# Designing a minibinder against a CARDB domain-containing protein

Target, a CARDB domain-containing protein: MELRQENGVDIAYDVVSTQGAAENLTGMESVNVYGMVWNIGDKEAKNVTVTVIFTDTAHDKVVRKTVVDGVDLPPKGAVSVEFNAEYLRELTIPKTSVDEIIQVNWIEDGQLKTLTSRGM

Starting binder: RIRIRIDIRIRNDRDPSRSRRRTIRILIEIEIDGYLIEIRIYLEIDIGTGRLLSASVSISLFPLSQ

Modelled complex:
């Protein structure tokens, strides 16, 4: 079975987000994101940035946390990079008020490319 | 080439005024041979007993544009 060769970068990732995994500080609990990113494509992904974006609709708030900053990912899955982020939320807001988006940016042939996690 | 992306969201609701529940949402995207397979799983678990309260699974197949 021949692999189809595509010119370029192809980002794969795993992510787990857990809200309320443990008892928390008085009045607060954490939303923890842990994941890993790698490139299965034929070209190196230059200047890879992973940002975890927390949206908190109870407070009309968006918090962006860059968790991988400017790392090159070699082709063919040779290197993987772990990342994590935390958002502290008040226990009084609905659990559905906080959501997490993973955004991966990289440079490919001089152009900025973006991959955004799909809605759950 | 096979590409996989996995996104798992776990919410633990320990509020005593509600059923204490763990919800787990899983999105698996698999790209193989010019197609995208999307699997969405939703589980709801009673935190106290560990019993599965509800489950749903959705599987979709999309041809990829070149």
């Amino acid at each position: 079975m021949e692999l189809r060769q595509e010119n370029g970068v192809d980002i794969a990732y795993d992510v787990v987000s857990t809200q309320g995994a443990a008892e928390n500080l008085t009045g607060m609990e954490s939303v923890n994101v842990y994941g890993m990113v790698w490139n299965i494509g034929d070209k190196e992904a230059k200047n890879v940035t992973v940002t975890v974006i927390f949206t908190d609709t109870a407070h009309d708030k968006v918090v962006r946390k860059t968790v991988v900053d400017g790392v090159d990912l070699p082709p063919k899955g040779a290197v993987s990079v772990e990342f994590n982020a935390e958002y502290l939320r008040e226990l009084t807001i609905p659990k559905t008020s906080v959501d997490e988006i993973i955004q991966v940016n990289w440079i490919e042939d001089g152009q900025l490319k973006t991959l955004t996690s799909r809605g759950m | 080439r096979i590409r996989i992306r996995i996104d798992i969201r776990i919410r633990n609701d320990r509020d005593p005024s509600r059923s204490r529940r763990r919800t787990i949402r899983i999105l698996i995207e698999i790209e193989i041979d010019g197609y995208l397979i999307e699997i969405r799983i939703y589980l709801e678990i009673d935190i106290g007993t560990g019993r599965l309260l509800s489950a749903s699974v959705s599987i979709s197949l999309f041809p990829l544009s070149q």

All structures and outcomes here came from computational prediction, and none was measured in an experiment.

## 1. R5M

With R5M, predicted binding came out much weaker than for the starting design, the initial incumbent. Arg5, in the binder's first strand, had formed a salt bridge with target Asp10, hydrogen-bonded to the Ile11 backbone, and rested against Tyr13 and Leu115. Methionine offers a long, greasy chain but cannot replace those polar interactions, which may explain why the mutant found no reliable placement.

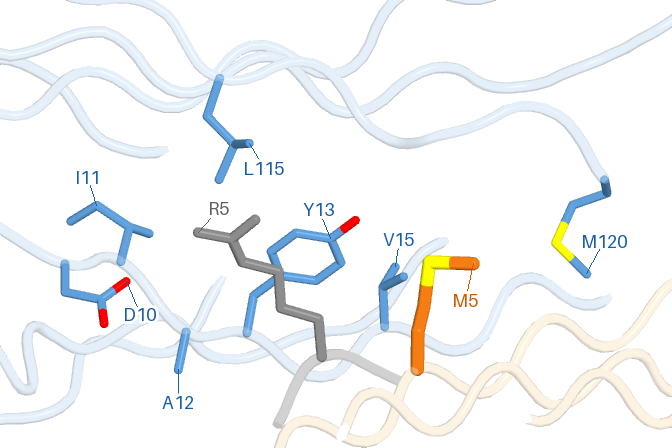
R5M laid onto the earlier pose near target Asp10, Ile11, Tyr13 and Leu115, with the old side chain gray, the new one orange and target residues blue. Only one of the repeated predictions is pictured each time, with dashes for its possible hydrogen bonds; the text counts only contacts that most of the models share.

## 2. D7E

Relative to the incumbent, D7E seemed to disfavor the modelled complex. Asp7, in the same strand, had touched target Val15 and Met120. The longer glutamate left Met120 and hydrogen-bonded to Tyr13 and the backbone of Arg118 and Gly119. Meanwhile, binder Arg1 lost its packing on target Ile40, and Arg3 on Asp10 and Ala12, so the local gains may have cost the strand's tip its fit.

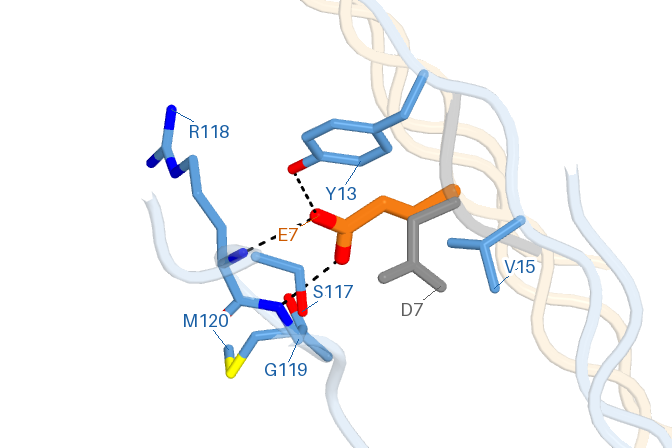
D7E with target Tyr13, Val15, Arg118, Gly119 and Met120.

## 3. R5N+I6F+R11E

R5N+I6F+R11E produced predicted binding about equivalent to the incumbent's. Asn5 gave up the old arginine's contacts with target Asp10, Ile11 and Leu115, but stayed against Tyr13 and hydrogen-bonded to its backbone. Phe6 kept Ile6's backbone pairing with Val15, lost that with Tyr13, and engaged Asp14. Glu11 traded Arg11's contacts with Gln19 and Glu100 for packing on Lys95. Gains and losses may have cancelled, and the incumbent stayed.

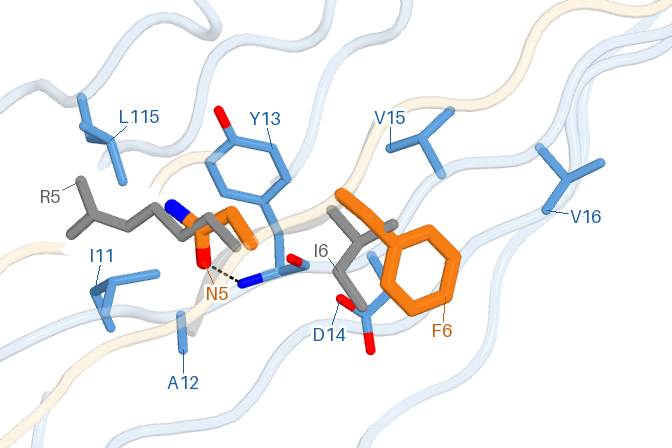
R5N and I6F with target Tyr13, Asp14, Val15 and Leu115.

## 4. R5K

The predicted outcome of R5K for target engagement was a large loss. Lysine preserved the binder's positive charge, yet the mutant could not be placed with confidence. Charge alone was evidently insufficient. Arginine's longer reach and flat, hydrogen-bonding guanidinium group probably suited the site between target Ile11 and Tyr13 better.

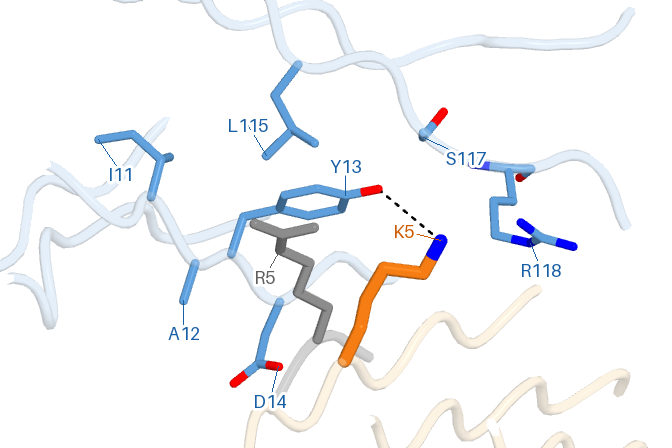
R5K with target Ile11, Tyr13 and Leu115.

## 5. R3L+L27W

On this prediction, R3L+L27W would make binding stronger, and the mutant became the incumbent. Leu3 lost Arg3's salt bridge with target Asp10 but still lay against Asp10, Ala12 and Ile40, a largely nonpolar patch suited to leucine. In the second strand, Trp27 leaned on target Arg118, whereas Leu27 had touched Met120. Binder Ile4 also gained backbone pairing with target Tyr13. Neither substitution could be credited separately.

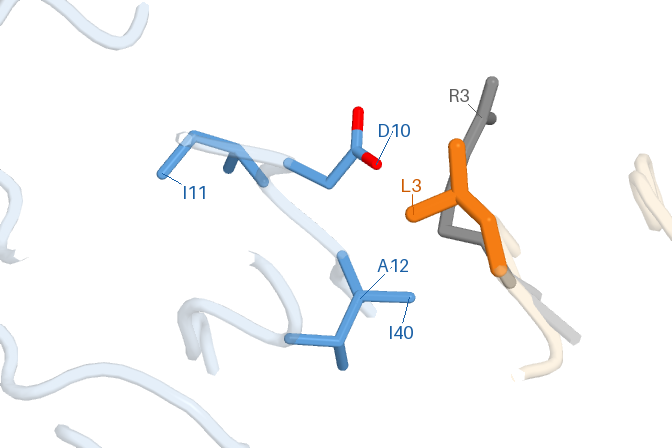
R3L with target Asp10, Ala12 and Ile40.

## 6. D7R

Due to D7R, the modelled interaction was severely undermined. The incumbent's Asp7 only grazed target Val15, Ser117 and Arg118, so its contacts did little to explain why the mutant lacked a dependable pose. One possibility was crowding of positive charge, since Arg7 joined Arg5, Arg9 and Arg11 on one face of the binder strand.

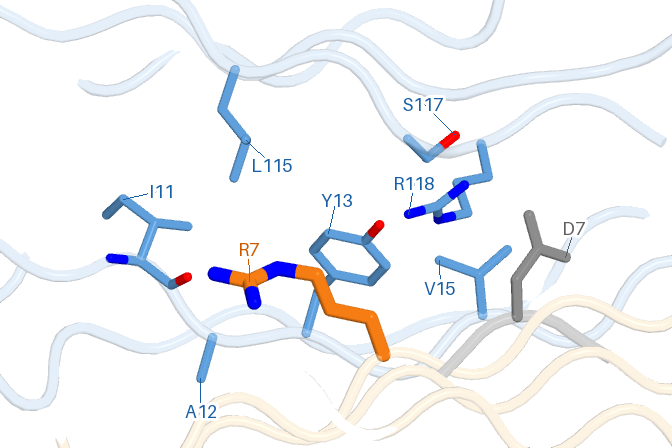
D7R laid onto the earlier pose near target Val15, Ser117 and Arg118.

## 7. D7R+R11D+D33G

With D7R+R11D+D33G, predicted binding came out stronger than for the incumbent, and all three substitutions were carried forward. Where Asp7 had hardly made contact, Arg7 packed against target Tyr13, Val15, Ile102 and Met120. It also formed a salt bridge with Glu100 and hydrogen-bonded to Ser117 and the Glu100 and Arg118 backbones. Asp11 surrendered Arg11's salt bridge with Glu100 and hydrogen-bonded to Gln19. Loop position 33 stayed clear of the target.

Because D7R alone had failed, its companions mattered. Removing Arg11 plausibly eased charge crowding and freed Glu100 for Arg7, although an effect of Gly33 on the binder's fold could not be excluded.

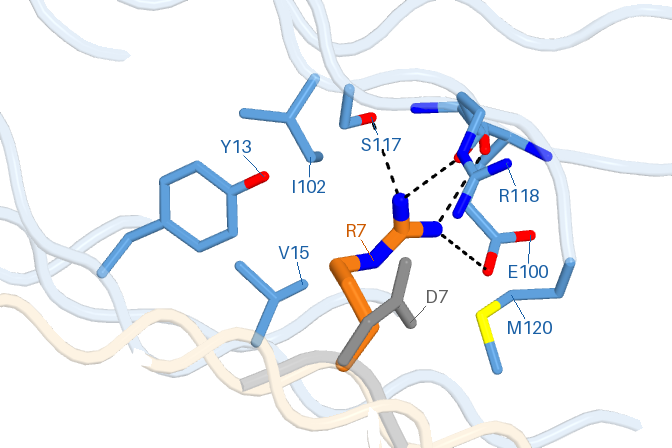
D7R with target Tyr13, Val15, Glu100, Ile102, Ser117 and Met120.

## 8. R1E+N12R

Relative to the incumbent, R1E+N12R seemed to strongly disfavor the predicted complex. At the binder's tip, Arg1 had formed salt bridges with target Asp10 and Asp42 and contacted Asn7, Ile40 and Gly41. Glu1 held none of these, as expected for an acid facing acids. Arg12 kept Asn12's backbone pairing with Gln19 but lost its hydrogen bond to Lys95. The charge reversal looked the likelier culprit, though it was not tested alone.

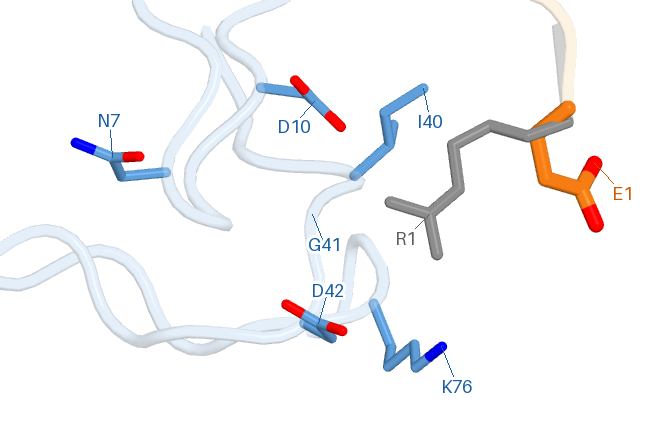
R1E with target Asn7, Asp10, Ile40 and Asp42.

## 9. R5M

R5M, now compared with the newer incumbent, produced far looser predicted binding. Met5 retained the packing on target Tyr13 and Leu115 but lacked Arg5's hydrogen bond to the Ile11 backbone, and binder Arg1 slipped off target Asn7 and Ile40. This suggested that position 5 needed a well-placed hydrogen bond to the target backbone, something Asn5 had also supplied in the third mutant.

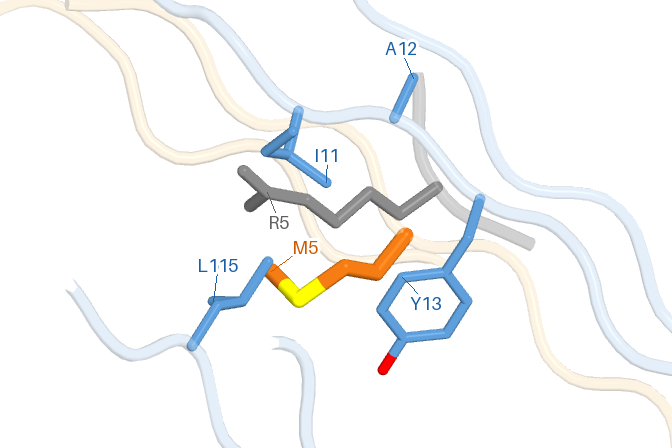
R5M with target Ile11, Tyr13 and Leu115.

## 10. R7E+E38K

For target engagement, R7E+E38K was predicted to be a heavy loss. Glu7 hydrogen-bonded to target Tyr13 and the Arg118 and Gly119 backbones, but abandoned Arg7's contacts with Glu100, Ile102 and Met120. In the third strand, Glu38 had formed a salt bridge with target Arg118, while Lys38 made no lasting contact. Both reversals removed an attractive charge pair, so either could have contributed.

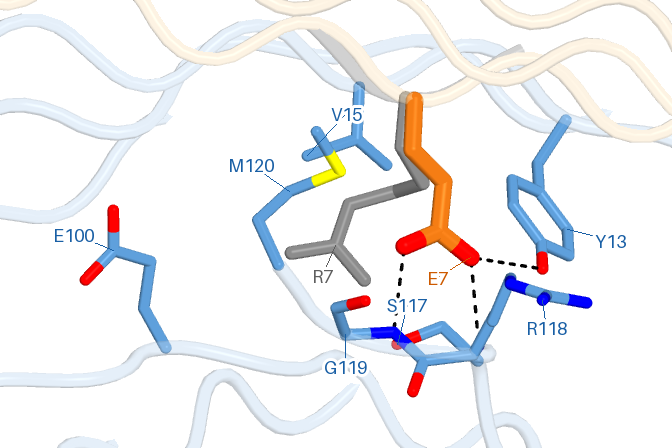
R7E with target Tyr13, Glu100, Arg118, Gly119 and Met120.

## 11. R5Q+D11P+E38Q

By prediction, R5Q+D11P+E38Q would make binding much weaker, and no trustworthy pose emerged. The substitutions removed Arg5 from target Ile11, Tyr13 and Leu115, Asp11 from Gln19, and the charge that paired Glu38 with Arg118. Proline also lacks a backbone NH and tends to distort strands, so Pro11 may have disturbed the binder's interface strand itself.

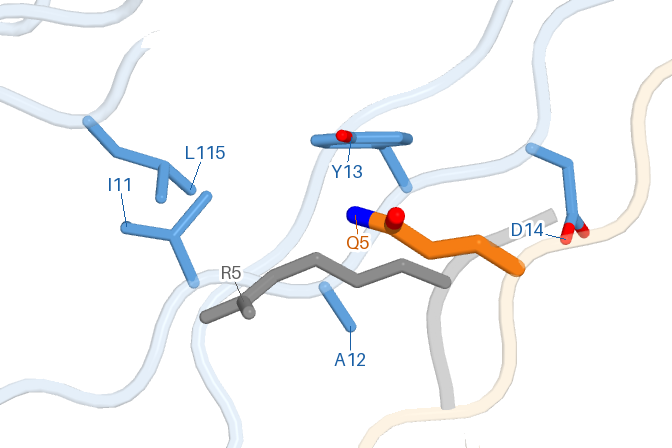
R5Q laid onto the earlier pose near target Ile11, Tyr13 and Leu115.

## 12. L3Q+I10L+E38I

Due to L3Q+I10L+E38I, the computed interaction was badly undermined, leaving the binding pose uncertain. Gln3 put a polar amide where Leu3 had covered target Ala12 and Ile40. Ile10 had paired with the Ser17 and Gln19 backbones and packed on Thr18, and leucine favors strands less than isoleucine does. Ile38 could not form Glu38's salt bridge with Arg118. The blame could not be divided among them.

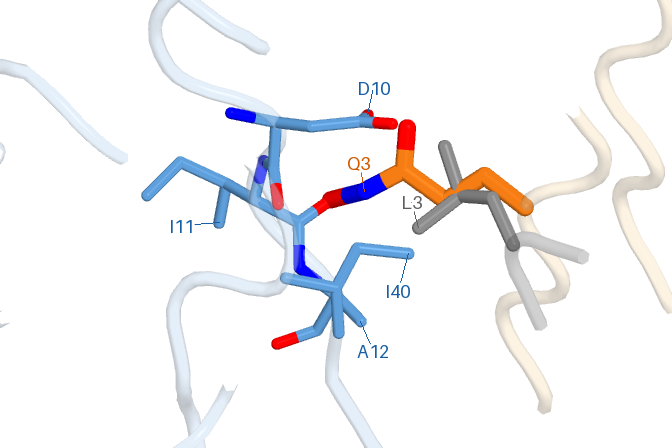
L3Q with target Asp10, Ala12 and Ile40.

## 13. L3Y+R7E

With L3Y+R7E, modelled binding came out far weaker than for the incumbent. Tyr3 merely brushed target Asp10 and Ile40, perhaps being too bulky for Leu3's site. Glu7 again hydrogen-bonded to Tyr13 and lost Arg7's salt bridge with Glu100. Binder Arg1 let go of target Ile40, as it had in every mutant carrying Glu7, hinting that this glutamate shifted the strand unfavorably.

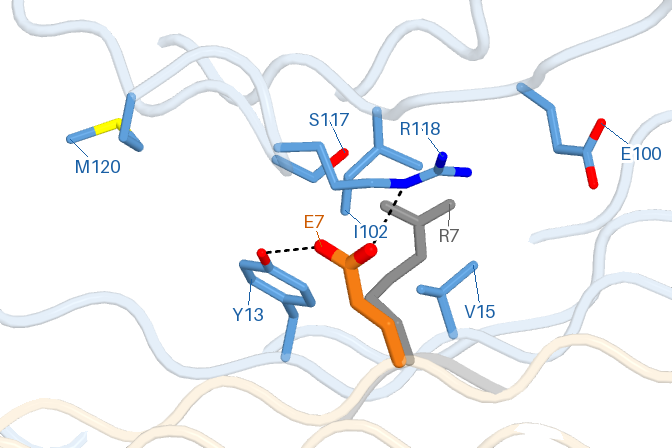
R7E with target Tyr13, Val15, Glu100 and Arg118.

## 14. W27L

Relative to the incumbent, W27L seemed to favor the predicted complex, and this return to the starting residue was kept. Both side chains packed on target Arg118 and Met120, so their own contacts did not explain the gain. The smaller leucine may have let neighbors settle: binder Glu29 gained packing on target Arg118, and Arg7 on Ser117, though Arg7 left Val15 and Ile102. Farther away, binder Asn12 gained a hydrogen bond to the target's Gly20 backbone.

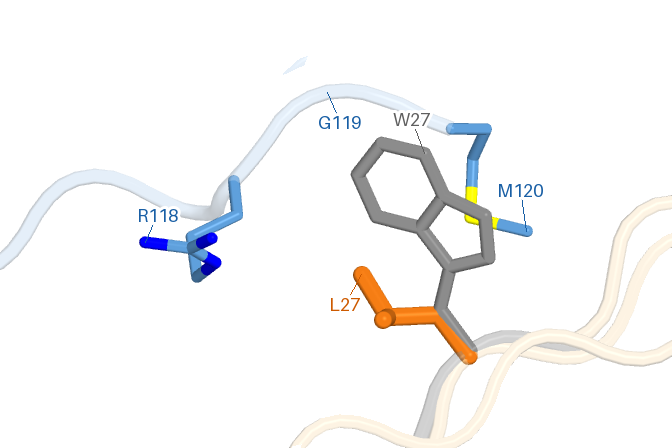
W27L with target Arg118, Gly119 and Met120.

## 15. L36Q

L36Q produced essentially equivalent predicted binding, and the incumbent was retained. Leu36, in the third strand, had only skimmed target Arg118. Gln36 hydrogen-bonded to it, while binder Asn12 lost its bond to the target's Gly20 backbone. With binder Glu29 and Glu38 already engaging Arg118, another polar partner probably added little.

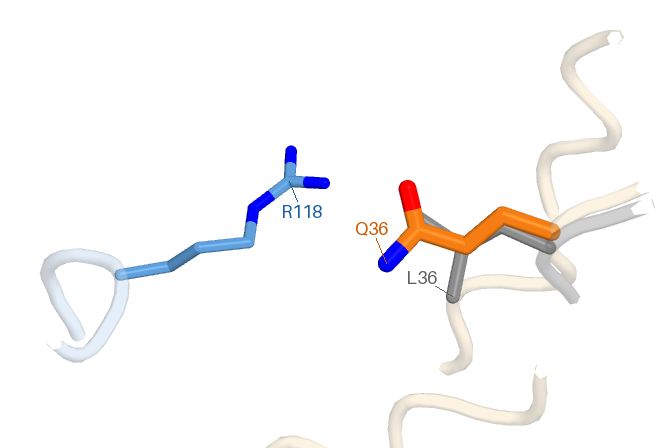
L36Q with target Arg118.

## 16. R5L+R9N+D11Y

The computed outcome of R5L+R9N+D11Y was a large loss of engagement, without a convincing pose. Leu5 could not reproduce Arg5's hydrogen bond to target Ile11. Arg9 had formed salt bridges with Asp99 and Glu100 and hydrogen-bonded to Gln19 and the Val98 backbone, a role that short, neutral asparagine was unlikely to fill. Bulky Tyr11 replaced the aspartate bonded to Gln19. Any of these could have hurt.

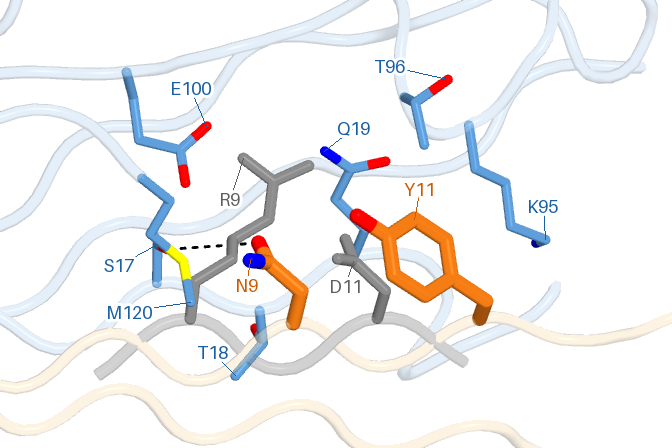
R9N and D11Y with target Ser17, Gln19, Lys95 and Glu100.

## 17. R5M+I10A+L36V

On this prediction, R5M+I10A+L36V would make binding far weaker, again with no settled placement. Met5 lacked Arg5's hydrogen bond to target Ile11. Ala10 removed most of the side chain that had covered Thr18, while Val36 replaced a leucine that scarcely reached Arg118. R5M had been very damaging alone, so this mutant revealed little about the other substitutions.

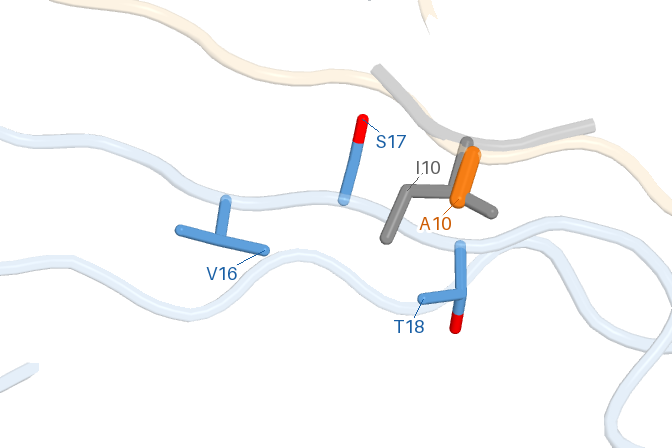
I10A with target Val16, Ser17 and Thr18.

## The resulting design

The best design overall was mutant 14, which carried R3L+D7R+R11D+D33G relative to the start. It was predicted to bind far better than the starting binder, with a confidently modelled interface.

Final binder: RILIRIRIRIDNDRDPSRSRRRTIRILIEIEIGGYLIEIRIYLEIDIGTGRLLSASVSISLFPLSQ

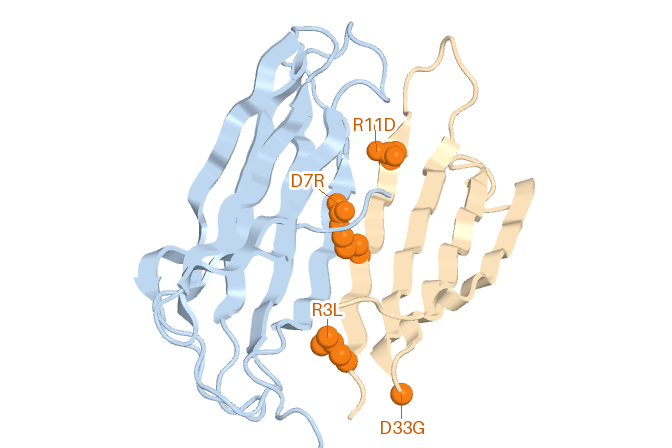
The whole final complex, with the target pale blue, the binder pale orange and side chains that differ from the start as orange spheres.

## What this target wants from a binder

The predictions favored a binder strand that paired with the target's backbone from Tyr13 to Gln19, through binder Ile6, Ile8, Ile10 and Asn12. Arginine at position 5 had the clearest support, hydrogen-bonding to target Ile11 while resting on Tyr13 and Leu115. Methionine and lysine were poor replacements, and asparagine broke even only in combination.

The favored design also matched the target's charges. Binder Arg1 met target Asp10 and Asp42, Arg7 met Glu100, Arg9 met Asp99 and Glu100, and Glu29 and Glu38 met Arg118. Arg7 was favored only alongside Asp11 and Gly33. Medium-sized hydrophobic residues suited the flanks, with Leu3 on target Ala12 and Ile40, and Leu27, preferred over tryptophan, on Arg118 and Met120. Position 36 tolerated leucine or glutamine.

The predictions argued against glutamate at position 7 and against adding Arg7 while keeping Arg11. Less directly, since these came only in combined mutants, they discouraged reversing the charge at position 1, removing it at 9 or 38, and putting proline in the pairing strand.